# Reshaping a helical minibinder against a Hymenobacter lipoprotein

The binder covers a mixed surface on a lipoprotein SmpA/OmlA domain-containing protein from unclassified Hymenobacter. An acidic helical patch lies near an exposed tyrosine, alongside strands bearing both positive and negative charges and a loop tipped with proline and leucine.

Target sequence: MAYRFVFAFVMLSTFLLSGCGHGISTIAGFDAAAWRQDAFACQDQRRAQLAALDKGRDELYGARTAAVEQLLGRPDRLELSTQTEKVYFYYVQPGAQCAPNRPTGNGAQVMLRFDPLGRVSEVIIPTAAVQ

Starting binder, 93 residues: LFHIIHIILEAIRREIEFIKREVEELRRRGGREKGREYYYELLEILYALFAMLRMLRRILEAAGPSEEAEEYIRRIRELIEEIRELFRALREA

Co-folded model of the target and the binder:
């Protein structure tokens, strides 16, 4: 067991030490500024970007909350699991959440789940729901 | 270039198969609450493997289009899917 981790630790250390650009690589075709400007998706500027985000979703794995927020903005909805795991939700189209009291919408959402150490370990992008 | 990528991908595949067995063992021994340190070790290995696969994909894409490069990129895509499933399996263990 210990010998198998030597390979992983060497490669992980190399990537972590090179972390000055940090976080998430540029995702081709994804306009992050437009995504962030359209909090709660009420201006319908996020729907057109789901295909690009889905193609680049592997780049999100391993990212911490700060890098995710730098790319996607603060989450529209945040849930905490019973074990301190954060789950970020981003609405992708207008819906009930656009009312002034911000009720919870039931529409399609991008979900990012973080592990207990604060790194993205699951990404669900609802491409089927909005096509 | 491709022989080195092949060697690295075979090593990654063997490590993924090892992790599949360890996730089943973790589940059998009471899950991640009883094996918390081991759960964190497996997570770190998965993140490292995922990062290596993304790096290899980038290298293959920079090498330009070819039938051999596209075949390795397809295999990398399959391995990434297996790792995503392992993240889910670990969470549920």
């Amino acid at each position: 067991m210990a010998y198998r981790f030597v390979f992983a630790f060497v490669m992980l250390s190399t990537f972590l030490l090179s972390g000055c650009g940090h976080g998430i690589s540029t995702i081709a075709g994804f306009d992050a500024a437009a995504w962030r400007q359209d909090a709660f998706a009420c201006q319908d500027q996020r729907r057109a970007q789901l295909a690009a985000l889905d193609k680049g979703r592997d780049e999100l794995y391993g990212a911490r909350t700060a890098a995710v927020e730098q790319l996607l903005g603060r989450p529209d909805r945040l849930e905490l699991s019973t074990q301190t795991e954060k789950v970020y939700f981003y609405y992708v189209q207008p819906g009930a959440q656009c009312a002034p009291n911000r009720p919870t919408g039931n529409g399609a959402q991008v979900m990012l789940r973080f592990d207990p150490l604060g790194r993205v370990s699951e990404v669900i992008i609802p491409t089927a729901a909005v096509q | 270039l491709f022989h080195i990528i092949h060697i690295i991908l075979e090593a990654i595949r063997r490590e993924i198969e090892f992790i599949k067995r360890e996730v089943e063992e973790l589940r059998r021994r009471g899950g991640r609450e009883k094996g918390r340190e081991y759960y964190y070790e497996l997570l770190e290995i998965l993140y490292a493997l995922f990062a290596m696969l993304r790096m290899l994909r980038r290298i293959l894409e920079a090498a330009g289009p070819s039938e051999e490069a596209e075949e390795y990129i397809r295999r990398i895509r399959e391995l990434i899917e297996e790792i995503r499933e392992l993240f889910r399996a670990l969470r549920e263990a």

The second and third of the binder's three helices supply most of the starting contacts. All structures and effects on binding here come from a prediction model, and none is measured. Each candidate is built on and compared with the reference, the best design so far. Swaps always refer to the binder.

## L43K, Y47A, R91N

With L43K, Y47A and R91N, the candidate ranks far lower. The model cannot place it reliably, so its contacts are unknown. In the reference, Leu43 and Tyr47 on helix 2 both lie against target Asp115, and Tyr47 hydrogen-bonds to it and to the backbone of target Arg119 and Val120. Alanine can make none of those bonds. On helix 3, Asn91 lacks the charge that paired with target Glu122.

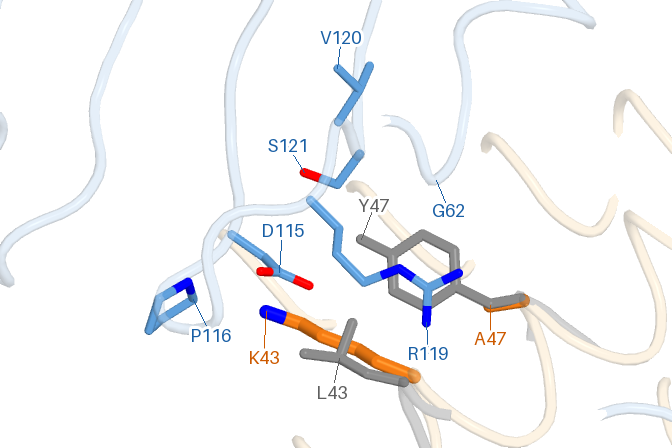
Y47A and L43K laid onto the earlier pose near target Asp115, Arg119 and Val120, with old side chains gray, new ones orange and target residues blue. Each close-up shows one of several predicted models, with close polar atoms joined by dashes; the text goes by what most predictions agree on, which may be fewer bonds.

## E15D, E33L, R84Q

E15D, E33L and R84Q make a far poorer predicted binder, with no dependable placement. Binder Glu15 and Glu33 only graze the target, whereas Arg84 on helix 3 forms a salt bridge with target Asp58 and rests on Tyr61. That makes R84Q the likeliest cause, though it is not tested alone.

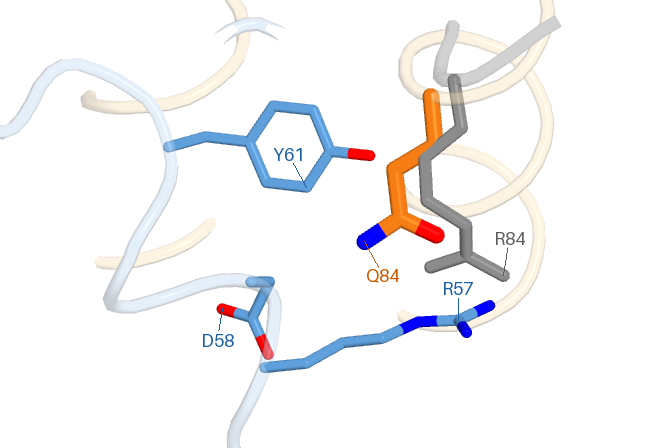
R84Q beside target Arg57, Asp58 and Tyr61.

## F18Y, Y40E, M55A

F18Y, Y40E and M55A leave computed binding about level, and the reference stays. The binder moves somewhat, and position 18 on helix 1 loses touch with target Arg4. Binder Glu40 leans on target Leu117 as the tyrosine did, suggesting that this contact needs no ring. Position 55 has no lasting contact either way.

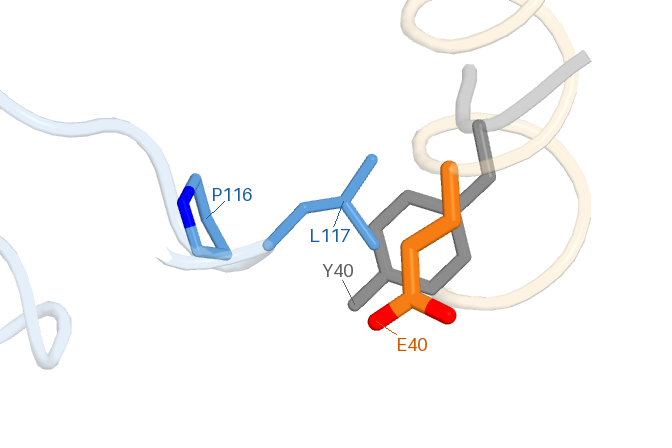
Y40E beside target Pro116 and Leu117.

## R32N, Y38G, R84D

After R32N, Y38G and R84D, predicted binding is much weaker. Binder Asn32, in a loop, loses the salt bridge to target Glu85. Binder Asp84 hydrogen-bonds to target Tyr61 but replaces the bridge to Asp58 with a potentially repulsive charge. Gly38 may loosen helix 2, and neighboring Tyr39 and Tyr40 let go of target Pro116 and Leu117.

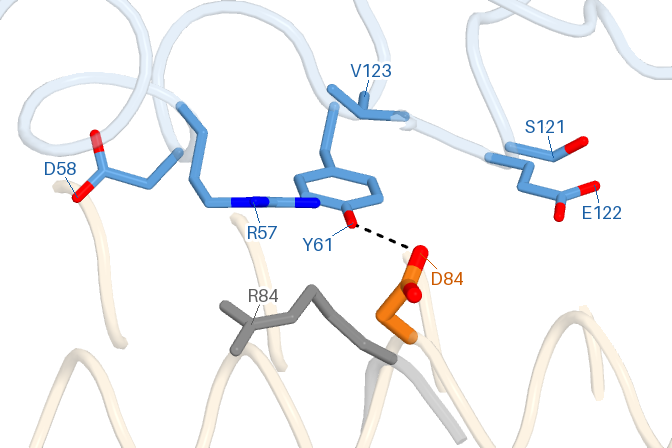
R84D with target Arg57, Asp58 and Tyr61.

## R32Y, F50I, A51G

The candidate carrying R32Y, F50I and A51G is far less likely to bind, by the model. The bridge to target Glu85 disappears again. On helix 2, Phe50 spans target Asp58 and Tyr61, but the shorter, branched isoleucine reaches only Tyr61. Gly51 may weaken the helix, and as the binder resettles, its Tyr47 loses the hydrogen bond to target Val120.

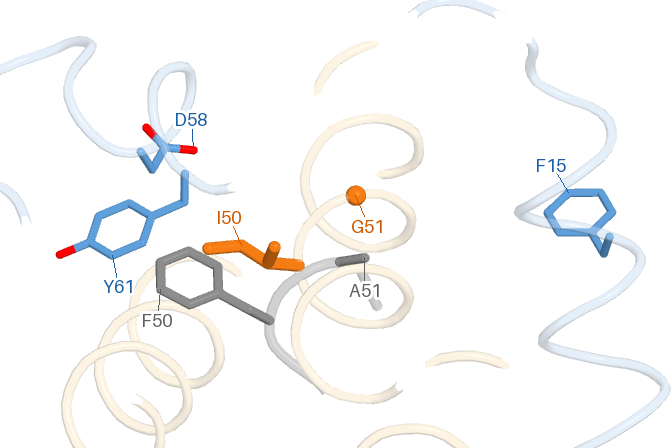
F50I and A51G near target Asp58 and Tyr61.

## F18V, R21N, R91Y

With F18V, R21N and R91Y, the candidate ranks higher and becomes the reference. Binder Arg91 pairs with target Glu122 but also presses against the like-charged Arg113. Tyrosine gives up the bridge and lies against Arg113 without repulsion, a plausible source of the gain. Binder Val18 loses the contact with target Arg4, and position 21 remains off the interface.

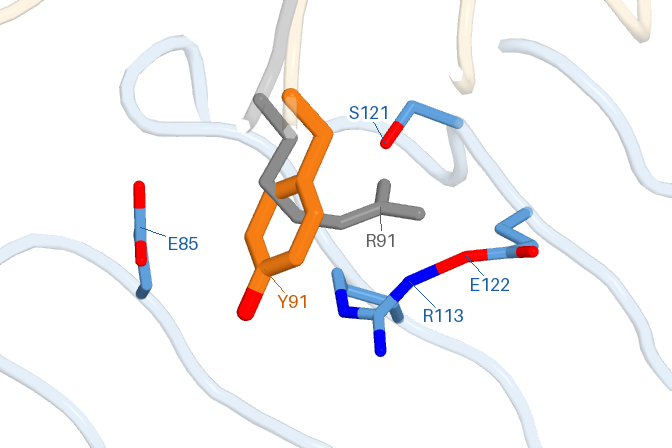
R91Y among target Glu85, Arg113 and Glu122.

## A11R, E22K, L43P, E44A

Computed binding goes down sharply with A11R, E22K, L43P and E44A, and no trustworthy complex emerges. Proline probably distorts helix 2 just where Leu43 meets target Asp115, while Ala44 cannot keep the salt bridge to target Arg119. The helix 1 swaps fall at positions without stable target contacts.

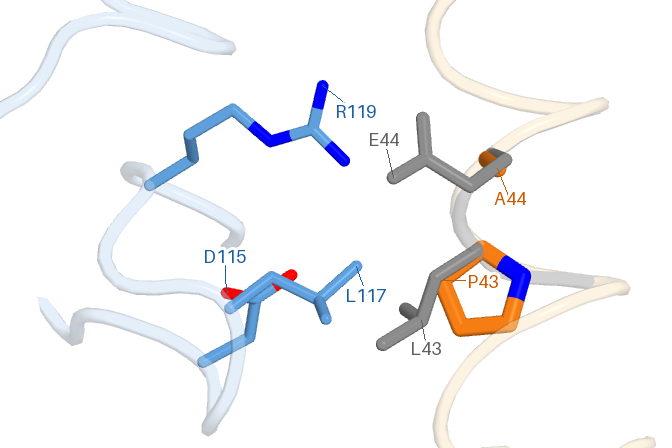
E44A and L43P laid onto the earlier pose beside target Asp115, Leu117 and Arg119.

## Y40R, E44L, M52Q

Y40R, E44L and M52Q give weaker predicted binding. Binder Arg40 moves from target Pro116 to Leu117, and Leu44 also settles on Leu117 in place of the bridge to Arg119. Binder Gln52 only brushes target Ala8, Met11 and Leu12. The bridge from binder Arg32 to target Glu85 goes too, so the new contacts may not repay the lost charge pairs.

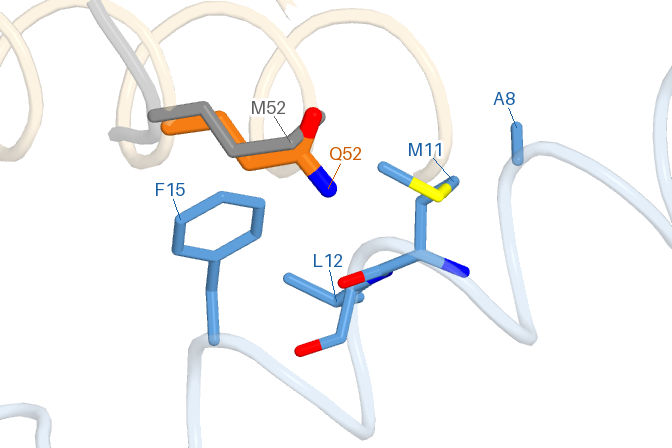
M52Q near target Ala8, Met11 and Leu12.

## Y38K, L43S, Y47F

Combining Y38K, L43S and Y47F yields a much poorer predicted binder, seated a little differently. Binder Phe47 fills the site around target Gly62, Asp115 and Arg119 but has no hydroxyl for hydrogen bonding. Binder Ser43 does bond to Asp115, at the expense of leucine's bulk, while position 38 stays clear of the target. Either interface swap could explain the drop.

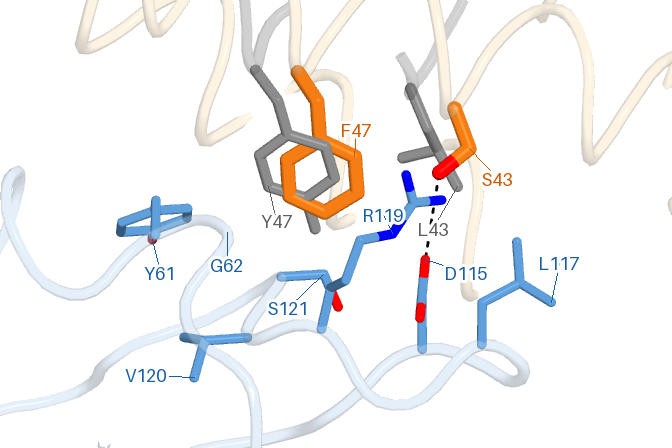
Y47F and L43S with target Gly62, Asp115, Arg119 and Val120.

## A11E, K20R, Y47H

A11E, K20R and Y47H strengthen predicted binding, and all three enter the reference. Binder His47 keeps the hydrogen bond to target Asp115 and sits against Arg119, suggesting that a smaller polar ring suffices. Tyrosine's backbone bonds are gone, as is the bridge from binder Glu44 to Arg119. Positions 11 and 20 make no lasting contact, so the contacts do not explain the gain.

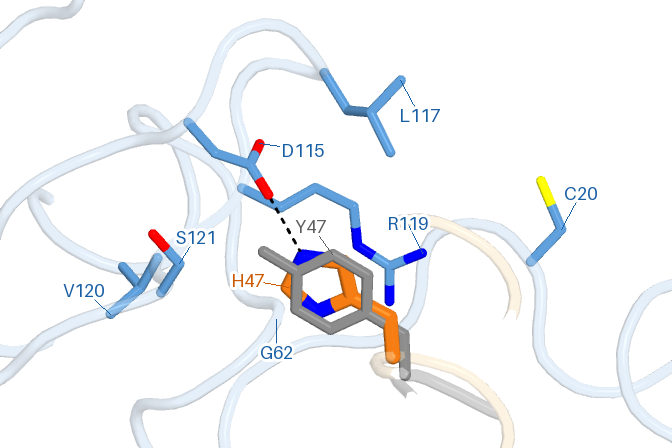
Y47H beside target Asp115, Arg119 and Val120.

## R14K, F50W, R88L, Y91Q

With R14K, F50W, R88L and Y91Q, the candidate ranks far lower and the model finds no reliable fit. Binder Leu88 cannot form arginine's bridge to target Glu122, and Gln91 removes the ring lying on target Glu85 and Arg113. Tryptophan at 50 may also crowd target Asp58 and Tyr61.

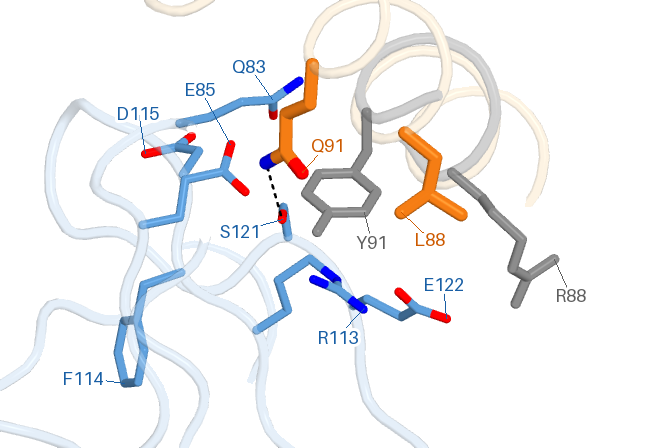
Y91Q and R88L near target Glu85, Arg113 and Glu122.

## Y40E, M52E, Y91R

Predicted binding is essentially unchanged by Y40E, M52E and Y91R, which are not kept. In a shifted complex, binder Glu40 holds target Leu117 but not Pro116, and Glu52 meets target Leu17. Binder Arg91 regains both the bridge to target Glu122 and the like-charge contact with Arg113. Tyrosine's advantage at 91 may therefore be small, or offset by the other swaps.

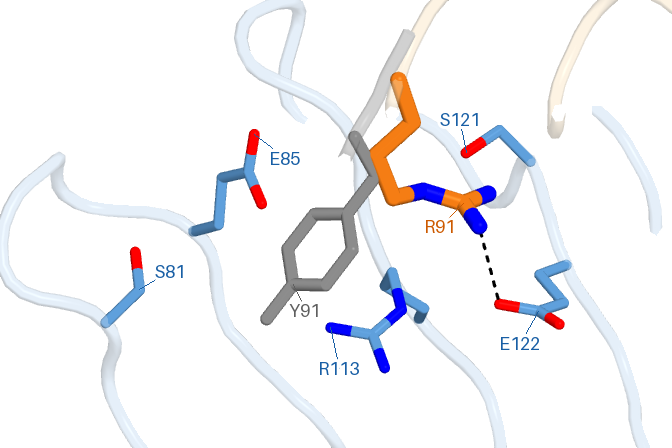
Y91R with target Glu85, Arg113 and Glu122.

## F50I, R57Q, I80A, R88P

F50I, R57Q, I80A and R88P send computed binding steeply down. Binder Gln57 loses arginine's salt bridges to target Asp58 and Glu59, and Ile50 again reaches only Tyr61. Binder Pro88 loses the bridge to target Glu122 and probably disturbs helix 3. Position 80 just skims target Asp58, before and after.

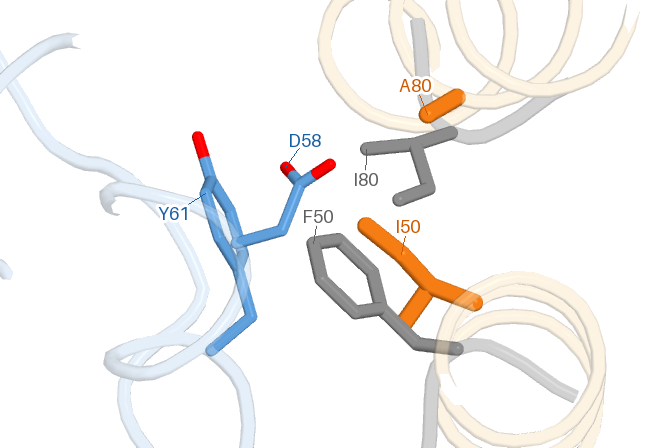
F50I and I80A beside target Asp58 and Tyr61.

## R14E, H47Y, A63E, Y91R

The candidate with R14E, H47Y, A63E and Y91R ranks far lower. Binder Tyr47 recovers its bonds to the target backbone, and Glu44 its bridge to target Arg119. Binder Arg91 pairs with target Glu122 while Arg88 loses that partner, and the new glutamates stay off the interface. The contacts do not account for so large a fall, and restoring hydrogen bonds is evidently no guarantee.

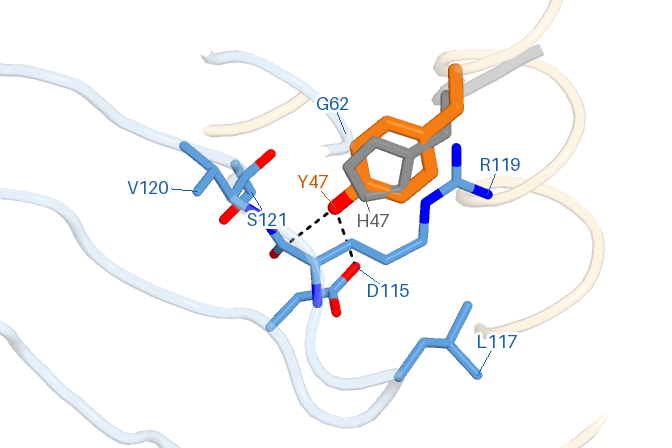
H47Y with target Gly62, Asp115, Arg119 and Val120.

## E15L, R54A, R84W

E15L, R54A and R84W make binding much less likely, by the model, and the binder docks differently. Arg54 on helix 2 hydrogen-bonds to the backbone of target Asp58 and Tyr61, an anchor alanine cannot provide. Binder Trp84 leaves that patch for target Leu80, Ser81 and Thr82, and Leu15 finds target Phe7. Either the lost anchor or tryptophan's bulk could drive the move.

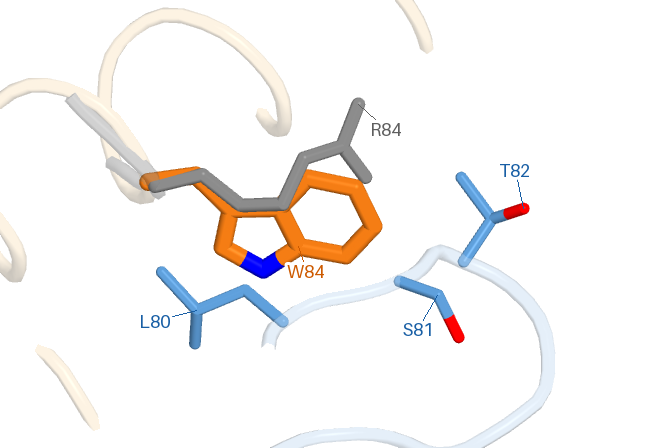
R84W near target Leu80, Ser81 and Thr82, with the old binder laid onto the new pose.

## L43V, A48M, E81Y

L43V, A48M and E81Y produce a poorer predicted binder in an adjusted position. Binder Leu43 reaches target Asp115, Pro116 and Leu117, while the shorter valine misses Pro116 and is less suited to a helix. Binder Met48 touches target Leu12 as alanine did, and Tyr81 finds no partner. The loss at 43 is the most visible explanation.

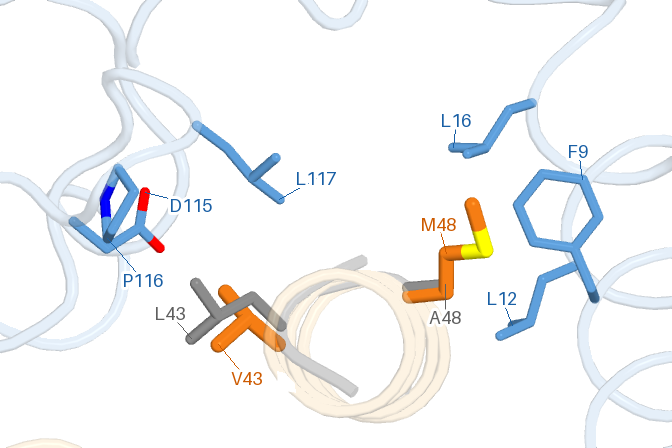
L43V and A48M with target Leu12, Asp115, Pro116 and Leu117.

## Y39E, L43S, H47F, Y91R

Under Y39E, L43S, H47F and Y91R, predicted binding is far weaker and placement is uncertain. The swaps remove the binder's ring on target Pro116, the leucine beside it and the hydrogen-bonding side chain facing Asp115. Since Y91R is tolerated in an earlier candidate, the helix 2 swaps are the stronger suspects.

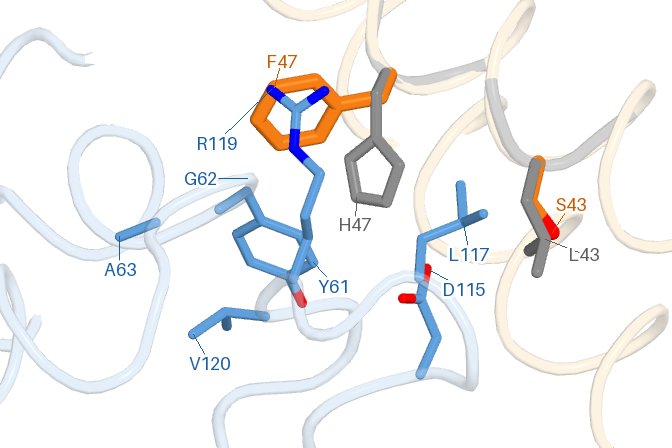
H47F and L43S laid onto the earlier pose near target Asp115, Leu117 and Arg119.

## A48L, F50M, M52E, R84M

Computed binding goes up with A48L, F50M, M52E and R84M, which pass into the reference. Binder Met84 trades the bridge to target Asp58 for close contact with Arg57, Asp58 and Tyr61. Being slim and nonpolar, it may fit better than glutamine, aspartate or tryptophan while avoiding arginine's repulsion from target Arg57.

Binder Met50 touches only target Tyr61, as isoleucine did, so losing Asp58 there need not be costly. The binder shifts, bringing its Arg54 and Ile80 against Asp58. Its Leu48 leaves target Leu12, and Glu52 only grazes target Phe9 and Ser13. No swap can be credited alone.

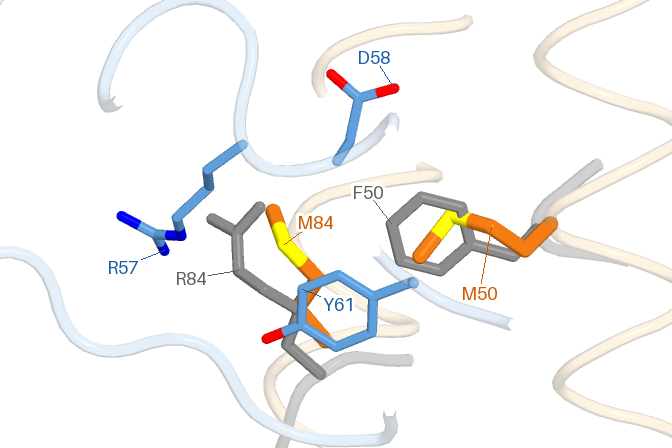
R84M and F50M around target Arg57, Asp58 and Tyr61.

## I4V, I19L, E22A

With I4V, I19L and E22A, the candidate ranks about the same and the reference stands. All three lie on helix 1, where the only contact among them, a light one between Glu22 and target Met1, disappears. The binder moves a little, but these positions appear to contribute little.

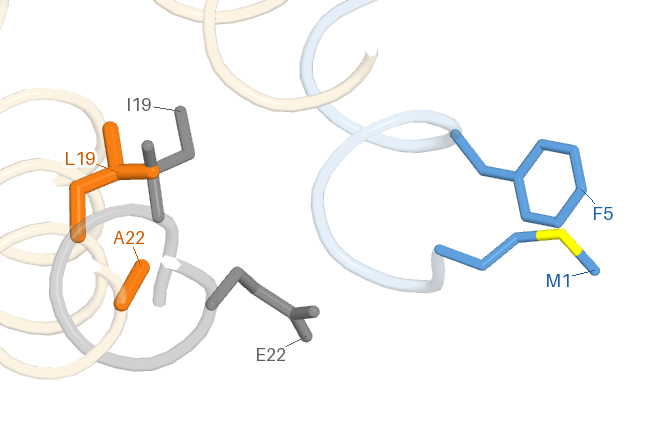
E22A and I19L near target Met1 and Phe5.

## The resulting design

The best design carries A11E, F18V, K20R, R21N, Y47H, A48L, F50M, M52E, R84M and R91Y. It is a far better predicted binder than the start, and the model is confident of its interface.

Final sequence: LFHIIHIILEEIRREIEVIRNEVEELRRRGGREKGREYYYELLEILHLLMAELRMLRRILEAAGPSEEAEEYIRRIRELIEEIMELFRALYEA

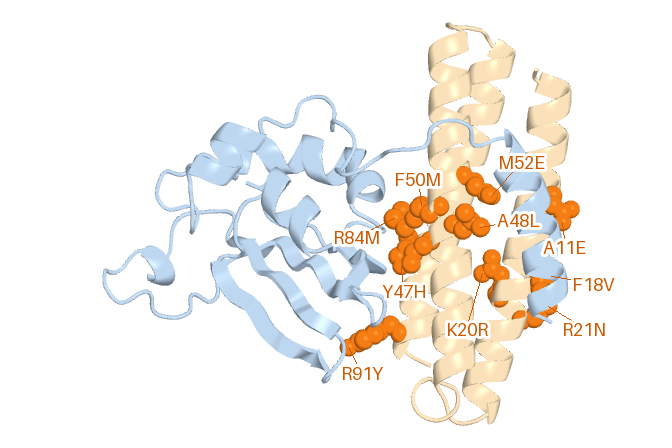
The final complex, with the target pale blue, the binder pale orange and side chains that differ from the start as orange spheres.

## What the target wants

Because swaps come in groups, these preferences are inferences. At target Asp58 and Glu59, the predictions favor binder arginines at 54 and 57, joined by Arg58 in the final model. Around target Tyr61 they favor nonpolar side chains: flexible methionines at binder 50 and 84, alongside Phe87.

Near target Asp115 and its adjoining loop, they favor leucine at binder 43 and a hydrogen-bonding ring at 47, with histidine in the best designs. Binder Tyr39 stays on target Pro116, while position 40 tolerates glutamate. Along the strands, binder Arg32 pairs with target Glu85, Arg88 meets Glu122 and Tyr91 lies on Arg113, although arginine at 91 can be tolerated.

The predictions argue against replacing binder Leu43, putting alanine or phenylalanine at 47, removing the arginines at 32, 54, 57 and 88, or placing proline or glycine within the contacting helices.